How does a binder grip a helical surface where greasy side chains lie among polar and charged ones? Burying hydrocarbon is rewarding, but covering a polar group is costly unless it gains a hydrogen-bond partner. Here a nanobody faces that problem on a DUF659 domain-containing protein from Aphidinae. Every structure and outcome below comes from computation, and nothing has been measured.

Target sequence: MIHVTCLAHGMHRIAEEIRRHFPNVDKLISRVKQVFLKAPSRTILFKTEAPVIPLPPEPILTRWGTWLQAASYYCQYFKEIYKVLQLLDSNDAVSIREAKIIVTDRSVEMKT

Starting nanobody: EVQLVESGGGLVQAGGSLRLSCVASGITSYRPLWAWYRQPPGNERDWVATIFINLPLYADSVKGRFTVSRDNAKNTLYLQMNSLEPEDTATYYCWDFNYMIWGQGTLVTVSS

Folding the sequences together gives this model.
Amino acid sequence: MIHVTCLAHGMHRIAEEIRRHFPNVDKLISRVKQVFLKAPSRTILFKTEAPVIPLPPEPILTRWGTWLQAASYYCQYFKEIYKVLQLLDSNDAVSIREAKIIVTDRSVEMKT
Amino acid sequence: EVQLVESGGGLVQAGGSLRLSCVASGITSYRPLWAWYRQPPGNERDWVATIFINLPLYADSVKGRFTVSRDNAKNTLYLQMNSLEPEDTATYYCWDFNYMIWGQGTLVTVSS
């Protein structure tokens, strides 16, 4: 098993450079996290509409490895995240409205 | 089952070049964030290079000599290594930040 210590080499630098070049990734992670945090009905909707992908990670952390994993997740599954967000009502929470703004911003085009 | 398989390693004289490949199988989704690490004999794994979407990042020790790239259609990550030095001798590993898996490694030996 590769320990976190081995992976920690370079991770802080990698995360900082990604944030500098893609400033909306942090917003994407934080806003979408808030949409699904402690929200069972939204989690059920996610499982119904995107059943083959895992739920969005609950980041933690202070730890760059989990931030990098989250960044990879949201970019890899961007189309599914976008689809689920469009089914939510923007009036139900500020987090939904803000997440919808982020995913429709062309500057966050993580590729399809 | 998700697998990463590295290839392209071998014995090369100092100043020479090699190109490593890492093929991902068992994954049909876009993979935005992957990296190369290396493990010199008797030492721990060290970060070499990362690619996120279209952004390459390098450890200081390889910057200017190594180039990371990828071919999304082939699900393959590449590492072009030029101006090789004996201290580049190591087993080179591919790492995926979303699935948190390693490949089996490919040995590069640089003789003086």
């Amino acid at each position: 098993m590769i320990h976190v210590t081995c992976l920690a080499h370079g991770m802080h630098r990698i995360a900082e450079e990604i944030r500098r070049h893609f400033p909306n990734v942090d917003k994407l992670i934080s806003r979408v996290k808030q949409v699904f945090l402690k929200a069972p009905s939204r989690t059920i909707l996610f499982k119904t509409e995107a059943p083959v992908i895992p739920l969005p990670p609950e980041p933690i952390l202070t730890r760059w490895g989990t931030w990098l994993q989250a960044a990879s997740y949201y970019c890899q599954y961007f189309k599914e995240i976008y689809k689920v967000l469009q089914l939510l009502d923007s009036n139900d929470a500020v987090s939904i409205r803000e997440a919808k703004i982020i995913v429709t911003d062309r500057s966050v085009e993580m590729k399809t | 089952e998700v697998q990463l398989v590295e290839s392209g390693g071998g014995l090369v004289q100092a100043g020479g070049s090699l190109r490593l490949s890492c093929v991902a199988s068992g994954i049909t989704s876009y993979r935005p964030l992957w990296a190369w690490y290396r493990q010199p004999p008797g030492n721990e794994r060290d970060w070499v290079a990362t690619i996120f979407i279209n952004l390459p990042l390098y450890a200081d020790s390889v910057k200017g000599r190594f180039t990371v790239s990828r071919d999304n259609a082939k699900n393959t990550l590449y590492l072009q290594m030029n101006s090789l030095e004996p201290e580049d001798t190591a087993t080179y590993y591919c790492w995926d930040f979303n699935y948190m898996i390693w490949g089996q490694g490919t040995l590069v030996t640089v003789s003086s």

Numbering runs sequentially along each chain, not by an antibody scheme. Replacements are always in the nanobody, and each step is compared with the parent sequence, the best design up to that point.

## Step 1: CDR2 and CDR3

What does F52V/I53Y/N98S do? It is predicted to destabilize the complex greatly, leaving no reliable binding arrangement. In the parent, Phe52 lies against target Ile18, Phe22 and Cys75, Ile53 meets Phe22, and Asn98 hydrogen-bonds to Gln69 and Gln76. Valine may be too short for that hydrophobic patch, though any of the replacements could contribute.

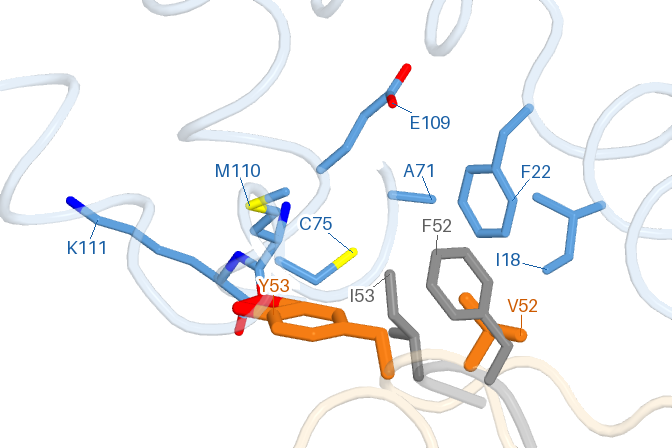
F52V/I53Y near target Ile18, Phe22 and Cys75, with old side chains gray, new ones orange and target residues blue. The close-ups each come from a single predicted structure, whose polar contacts are dashed; the description keeps to bonds found in a majority of the models.

## Step 2: Moving aromatic rings

How does F52V/N54F/F97D fare? It comes out far behind in the prediction, without a dependable pose. Asn54 only grazes target Phe22, so a ring there may not compensate for losing Phe52. Aspartate also puts a charge where Phe97 covers nonpolar target Met11 and Leu68.

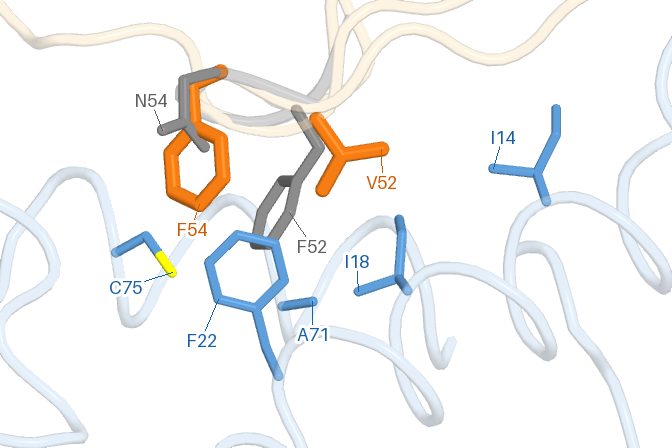
F52V/N54F laid onto the parent's pose, near target Ile18, Phe22 and Cys75.

## Step 3: Polar substitutes

Can the interface accept L33N/F52H/N98G? The modelled interface deteriorates sharply, and the nanobody's placement becomes uncertain. Leu33 normally rests on target Leu68 and Ser72. Asparagine and histidine bring polar atoms to largely greasy contacts, while glycine removes the side chain that bonds to Gln76.

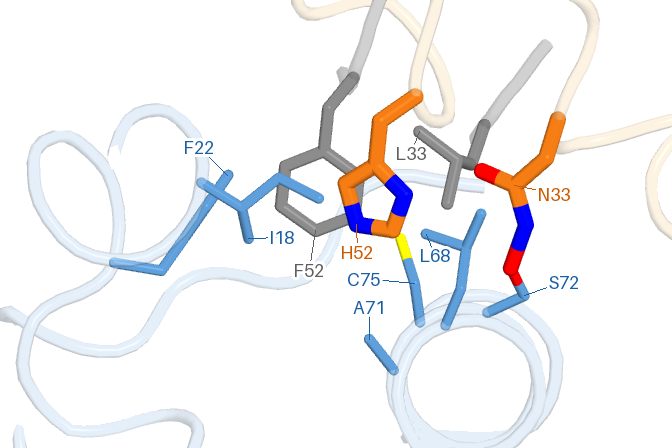
F52H/L33N near target Ile18, Phe22, Leu68 and Ser72.

## Step 4: Redistributing bulk

What follows from T50F/F52G/Y99E? A large destabilization is predicted, with no trustworthy pose. A big ring replaces the small Thr50 against target Ile14, position 52 loses its side chain, and the tyrosine that bonds to Gln76 and Tyr77 disappears. Their effects cannot be separated.

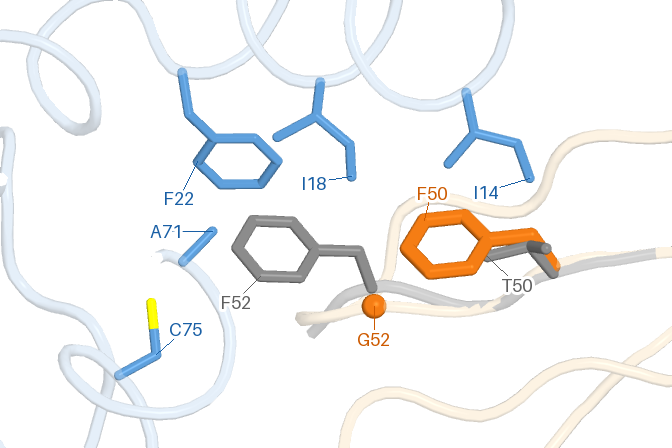
F52G/T50F laid onto the parent's pose, near target Ile14, Ile18 and Phe22.

## Step 5: Smaller side chains

Does L57V/W95T/Y99I make a difference? The prediction is essentially unchanged, and the parent stays. Val57 keeps target Glu17 but loses Ile14, Thr95 gives up Leu7, and Ile99 drops the bonds to Gln76 and Tyr77. New contacts, including a Ser29 bond to Gln76, may compensate. Neither Trp95 nor Tyr99 appears indispensable.

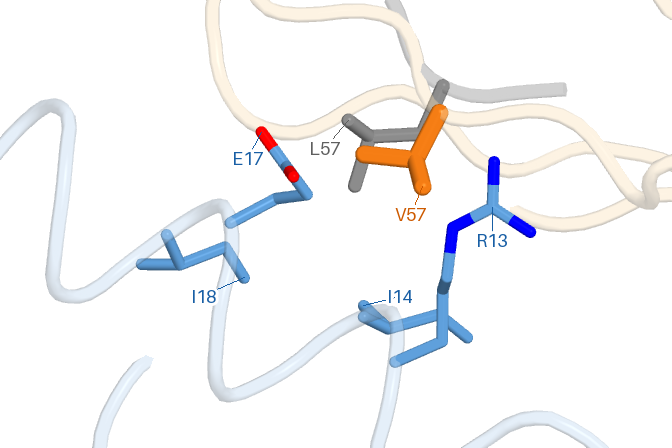
L57V near target Ile14 and Glu17.

## Step 6: Leucine in, leucine out

What about P32L/L55N? The complex is predicted to be much less stable, and no convincing pose emerges. Pro32 sits against target Ser72, Cys75 and Gln76, where leucine may be too bulky. Asparagine is probably a poor substitute for Leu55 against Ile18, His21 and Phe22.

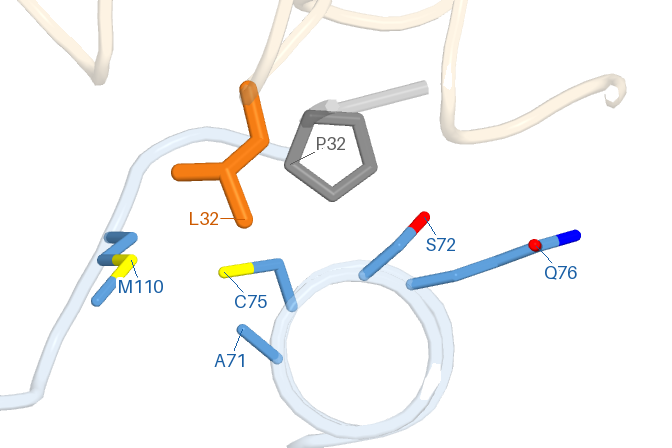
P32L near target Ser72, Cys75 and Gln76.

## Step 7: A hydroxyl in CDR1

Where does P32S/W95L lead? It comes out ahead in the prediction and becomes the parent sequence. Proline cannot donate hydrogen bonds, whereas Ser32 bonds to the side chain and backbone of target Ser72 and, through its own backbone, to Gln76. Tyr30 also gains a backbone bond to Gln76. This network plausibly outweighs the lost Leu7 contact at position 95 and the lost Gln76 bonds of Asn98 and Tyr99, though neither replacement is tested alone.

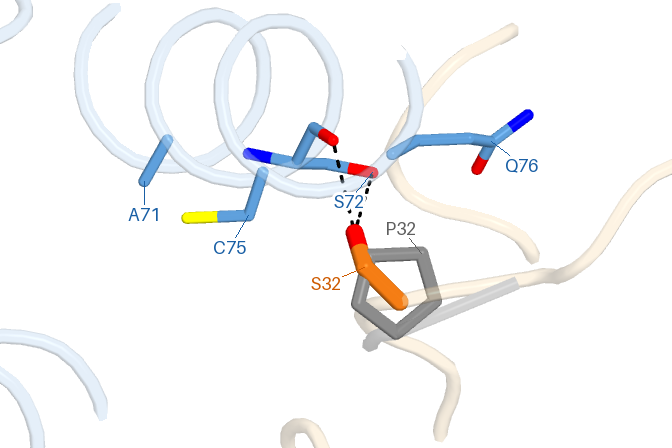
P32S near target Ser72, Cys75 and Gln76.

## Step 8: A larger ring and an acid

Is Y30W/N98D an advance? The modelled interface deteriorates. Trp30 keeps its backbone bond to target Gln76 and touches Cys75 and Thr112, but lacks tyrosine's bond to the Lys111 backbone. Asp98 bonds to Ser72 yet loses the backbone bond to Gln69. Ser32 also lets go of Gln76, suggesting a loosened polar network.

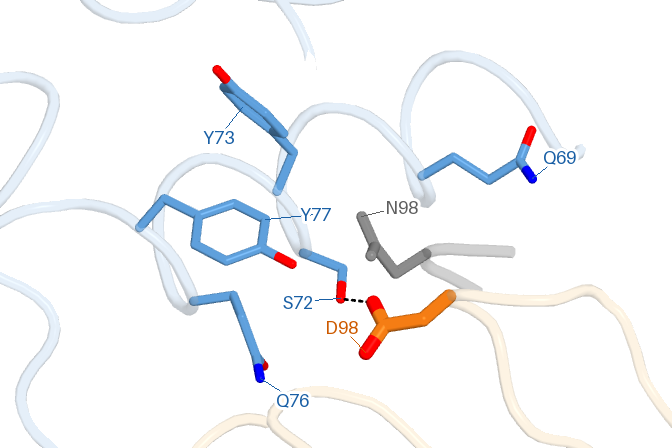
N98D near target Gln69, Ser72 and Gln76.

## Step 9: Nonpolar exchanges

How does T50V/F52L/L95Y compare? It falls far behind in the prediction. Val50 still meets target Ile14, and Tyr95 merely brushes Met11. Leu52 keeps Ile18 and Cys75 but trades Phe22 for Met110. The nanobody shifts and CDR1 loses hydrogen bonds, so the phenylalanine ring may help position the whole binder.

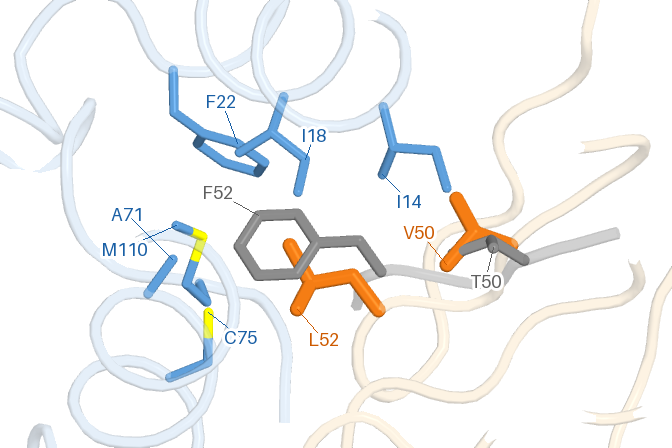
F52L/T50V near target Ile14, Ile18, Phe22 and Met110.

## Step 10: A ring in CDR1

What is the effect of S32F/F97I? It is predicted to destabilize the complex. Ile97 retains target Leu68 and adds Met11. Phe32 touches Cys75 and Gln76 but makes none of serine's hydrogen bonds, and Tyr30 loses its hold on Gln76. Extra greasy surface apparently does not repay those losses.

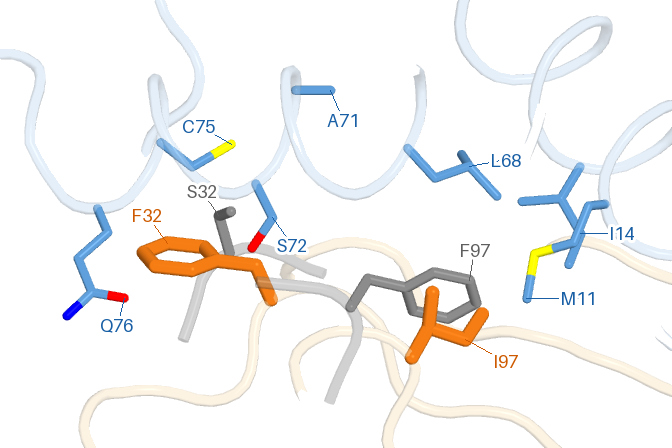
S32F/F97I near target Met11, Leu68, Ser72 and Gln76.

## Step 11: Threonine and tryptophan

Will S32T/L95W be tolerated? The modelled interface deteriorates badly. Thr32 still bonds to the side chain of target Ser72 but loses its backbone, along with Gln76. Trp95 gains Met11, while Tyr30 and Leu33 shed contacts. Threonine's extra methyl may disturb a close fit, though tryptophan could share the blame.

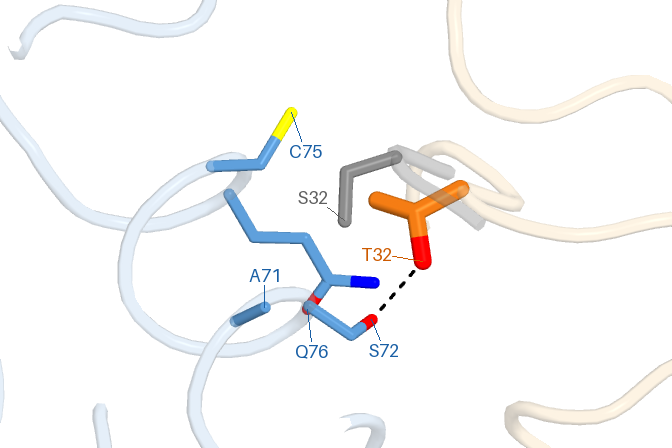
S32T near target Ser72, Cys75 and Gln76.

## Step 12: Positive charges

What happens with S32I/L55K/F97R? The prediction puts it far behind and cannot place the nanobody with confidence. Isoleucine has no hydroxyl for target Ser72. Lysine and arginine bring charges to sites facing His21, Phe22 and Leu68, where shedding water is probably expensive.

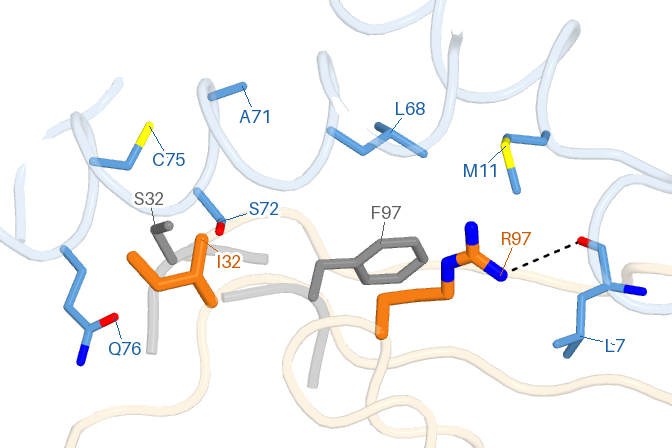
S32I/F97R near target Met11, Leu68 and Ser72.

## Step 13: Added aromatics

Does N54F/M100Y help? The complex is predicted to lose stability. Phe54 settles against target Phe22, which asparagine only skims, and Tyr100 adds Met11 to methionine's Gln69 contact. However, Tyr30 and Ser32 lose contacts with Gln76. Local gains seem to come at the expense of CDR1.

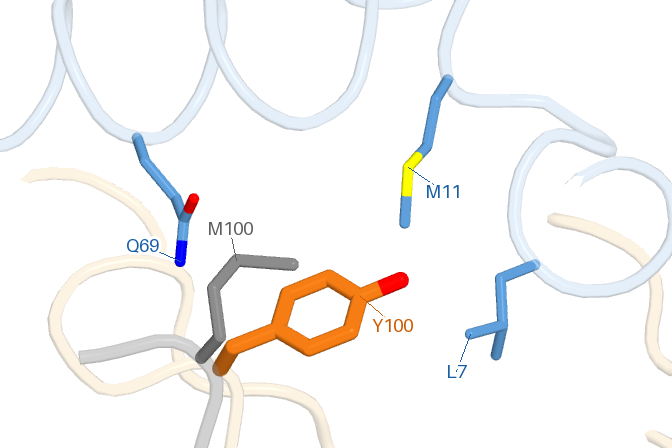
M100Y near target Met11 and Gln69.

## Step 14: Leucines and isoleucines

What comes of R31L/I53L/L57I? The modelled interface improves, and these replacements join the parent sequence. Leu31, like arginine, hardly reaches target Gln76, and Ile57 keeps Ile14 and Glu17. Leu53 adds Val108 to its Phe22 and Met110 contacts. Tyr30 and framework Arg70 also meet Met110, although Tyr30 loses its Lys111 bond. Fuller coverage of this greasy loop is a likely explanation, but no replacement is isolated.

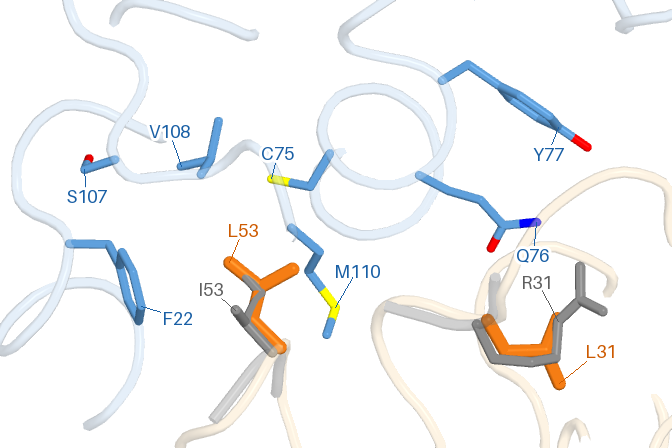
I53L/R31L near target Phe22, Gln76, Val108 and Met110.

## Step 15: Exchanging two rings

How does the new parent take F52L/Y99N? It is predicted to destabilize the complex severely. Leu52 keeps target Ile18 but exchanges Phe22 and Cys75 for Ser72 and Met110, and the pose moves. Asn99 loses the bond to Tyr77. Since step 5 tolerates losing Tyr99, position 52 is the stronger suspect.

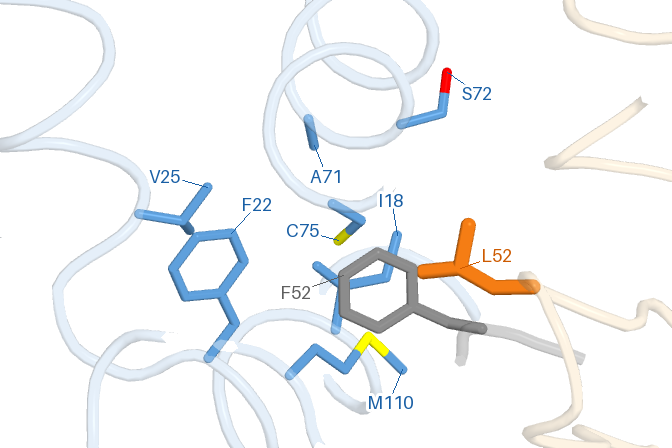
F52L near target Ile18, Phe22, Cys75 and Met110.

## Step 16: Histidine, methionine and lysine

Where does S32H/F52M/Y99K land? It comes out behind in the prediction. Met52 preserves the contacts with target Ile18, Phe22 and Cys75, yet the nanobody shifts. His32 keeps the backbone bond to Gln76 but none to Ser72, and Lys99 loses Tyr77. Preserving the contacts at position 52 is apparently not enough.

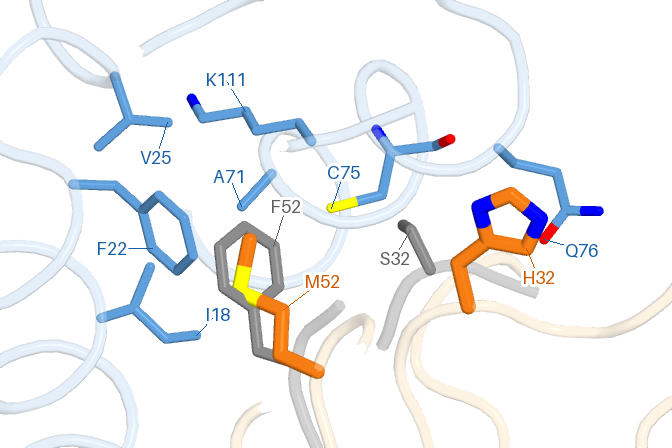
S32H/F52M near target Ile18, Phe22, Cys75 and Gln76.

## Step 17: Reshaping CDR1 and CDR2

What does L31P/S32L/L53I change? The modelled interface deteriorates. Pro31 remains marginal, and Leu32 touches target Cys75, Gln76 and Thr112 without bonding to Ser72. Ile53 keeps Met110 and gains Thr112 but loses Phe22 and Val108. Features gained in steps 7 and 14 are both undone, which probably explains the decline.

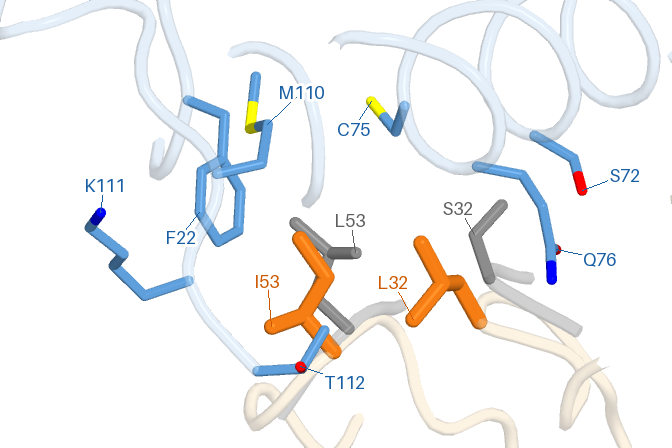
S32L/L53I near target Phe22, Ser72, Met110 and Thr112.

## Step 18: Threonine and glycine

Can S32T/L53G/I57L compete? It trails far behind in the prediction. Thr32 keeps the bonds to target Ser72 this time, though not the one to Gln76. Gly53 abandons Phe22, Val108 and Met110, and Leu57 loses Ile14. The missing hydrophobic cover is a plausible cause.

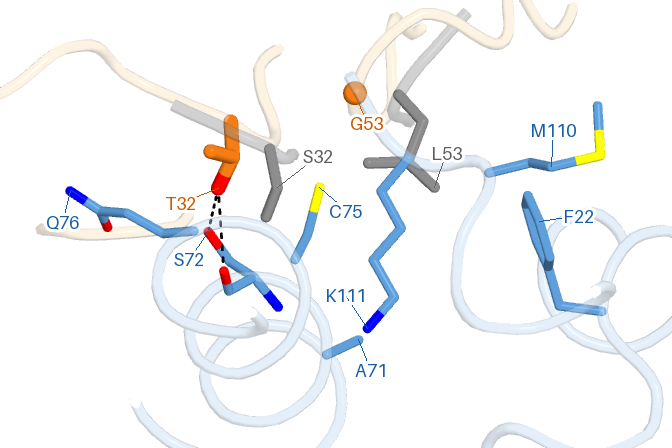
S32T/L53G near target Phe22, Ser72 and Met110.

## Step 19: Shorter side chains

What results from L53V/L55S/M100T? A large loss of stability is predicted. Val53 retains only target Met110, Ser55 keeps Phe22 but loses His21, and Ser32 parts from Gln76. Thr100 gains Ile2 and a bond to Gln69, which apparently cannot offset these losses.

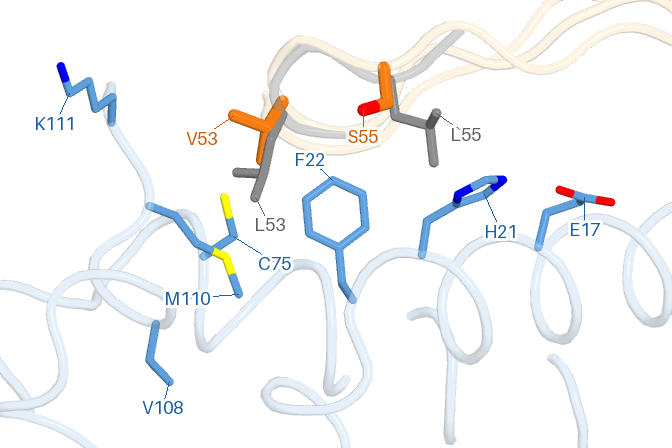
L53V/L55S near target His21, Phe22, Val108 and Met110.

## What the target wants

The best design is that of step 14, carrying R31L/P32S/I53L/L57I/W95L. It comes out far ahead of the start in the prediction, with moderate confidence in its interface.

Final nanobody: EVQLVESGGGLVQAGGSLRLSCVASGITSYLSLWAWYRQPPGNERDWVATIFLNLPIYADSVKGRFTVSRDNAKNTLYLQMNSLEPEDTATYYCLDFNYMIWGQGTLVTVSS

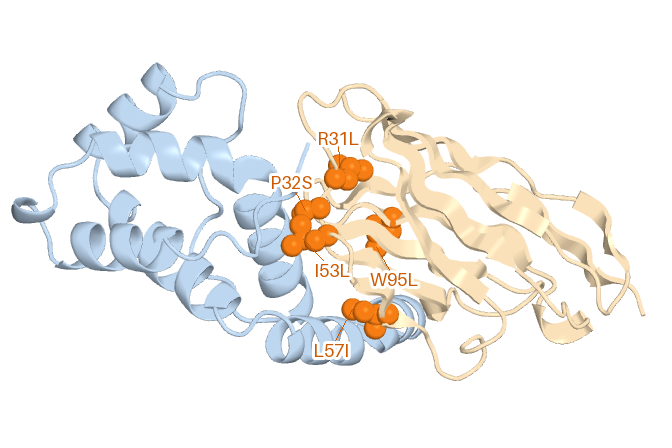
The final complex, with the target pale blue, the nanobody pale orange and side chains that differ from the start as orange spheres.

Because replacements always come in groups, individual preferences remain inferences. The predictions favor a hydrophobic CDR2: Phe52 against target Ile18, Phe22 and Cys75, Leu53 reaching Val108 and Met110, and Leu55 over His21 and Phe22. Nonpolar Ile57 covers target Ile14, while Leu33 and Phe97 cover Leu68.

Beside this patch, they favor a small hydrogen-bonding residue, Ser32, facing target Ser72 and Gln76, supported by Tyr30 and Asn98. Positions 95 and 99 appear less demanding.

The predictions argue against replacing Phe52, enlarging Ser32, shortening Leu53, or putting polar or charged groups at positions 55 and 97. They also disfavor added contacts that pull CDR1 away from target Gln76.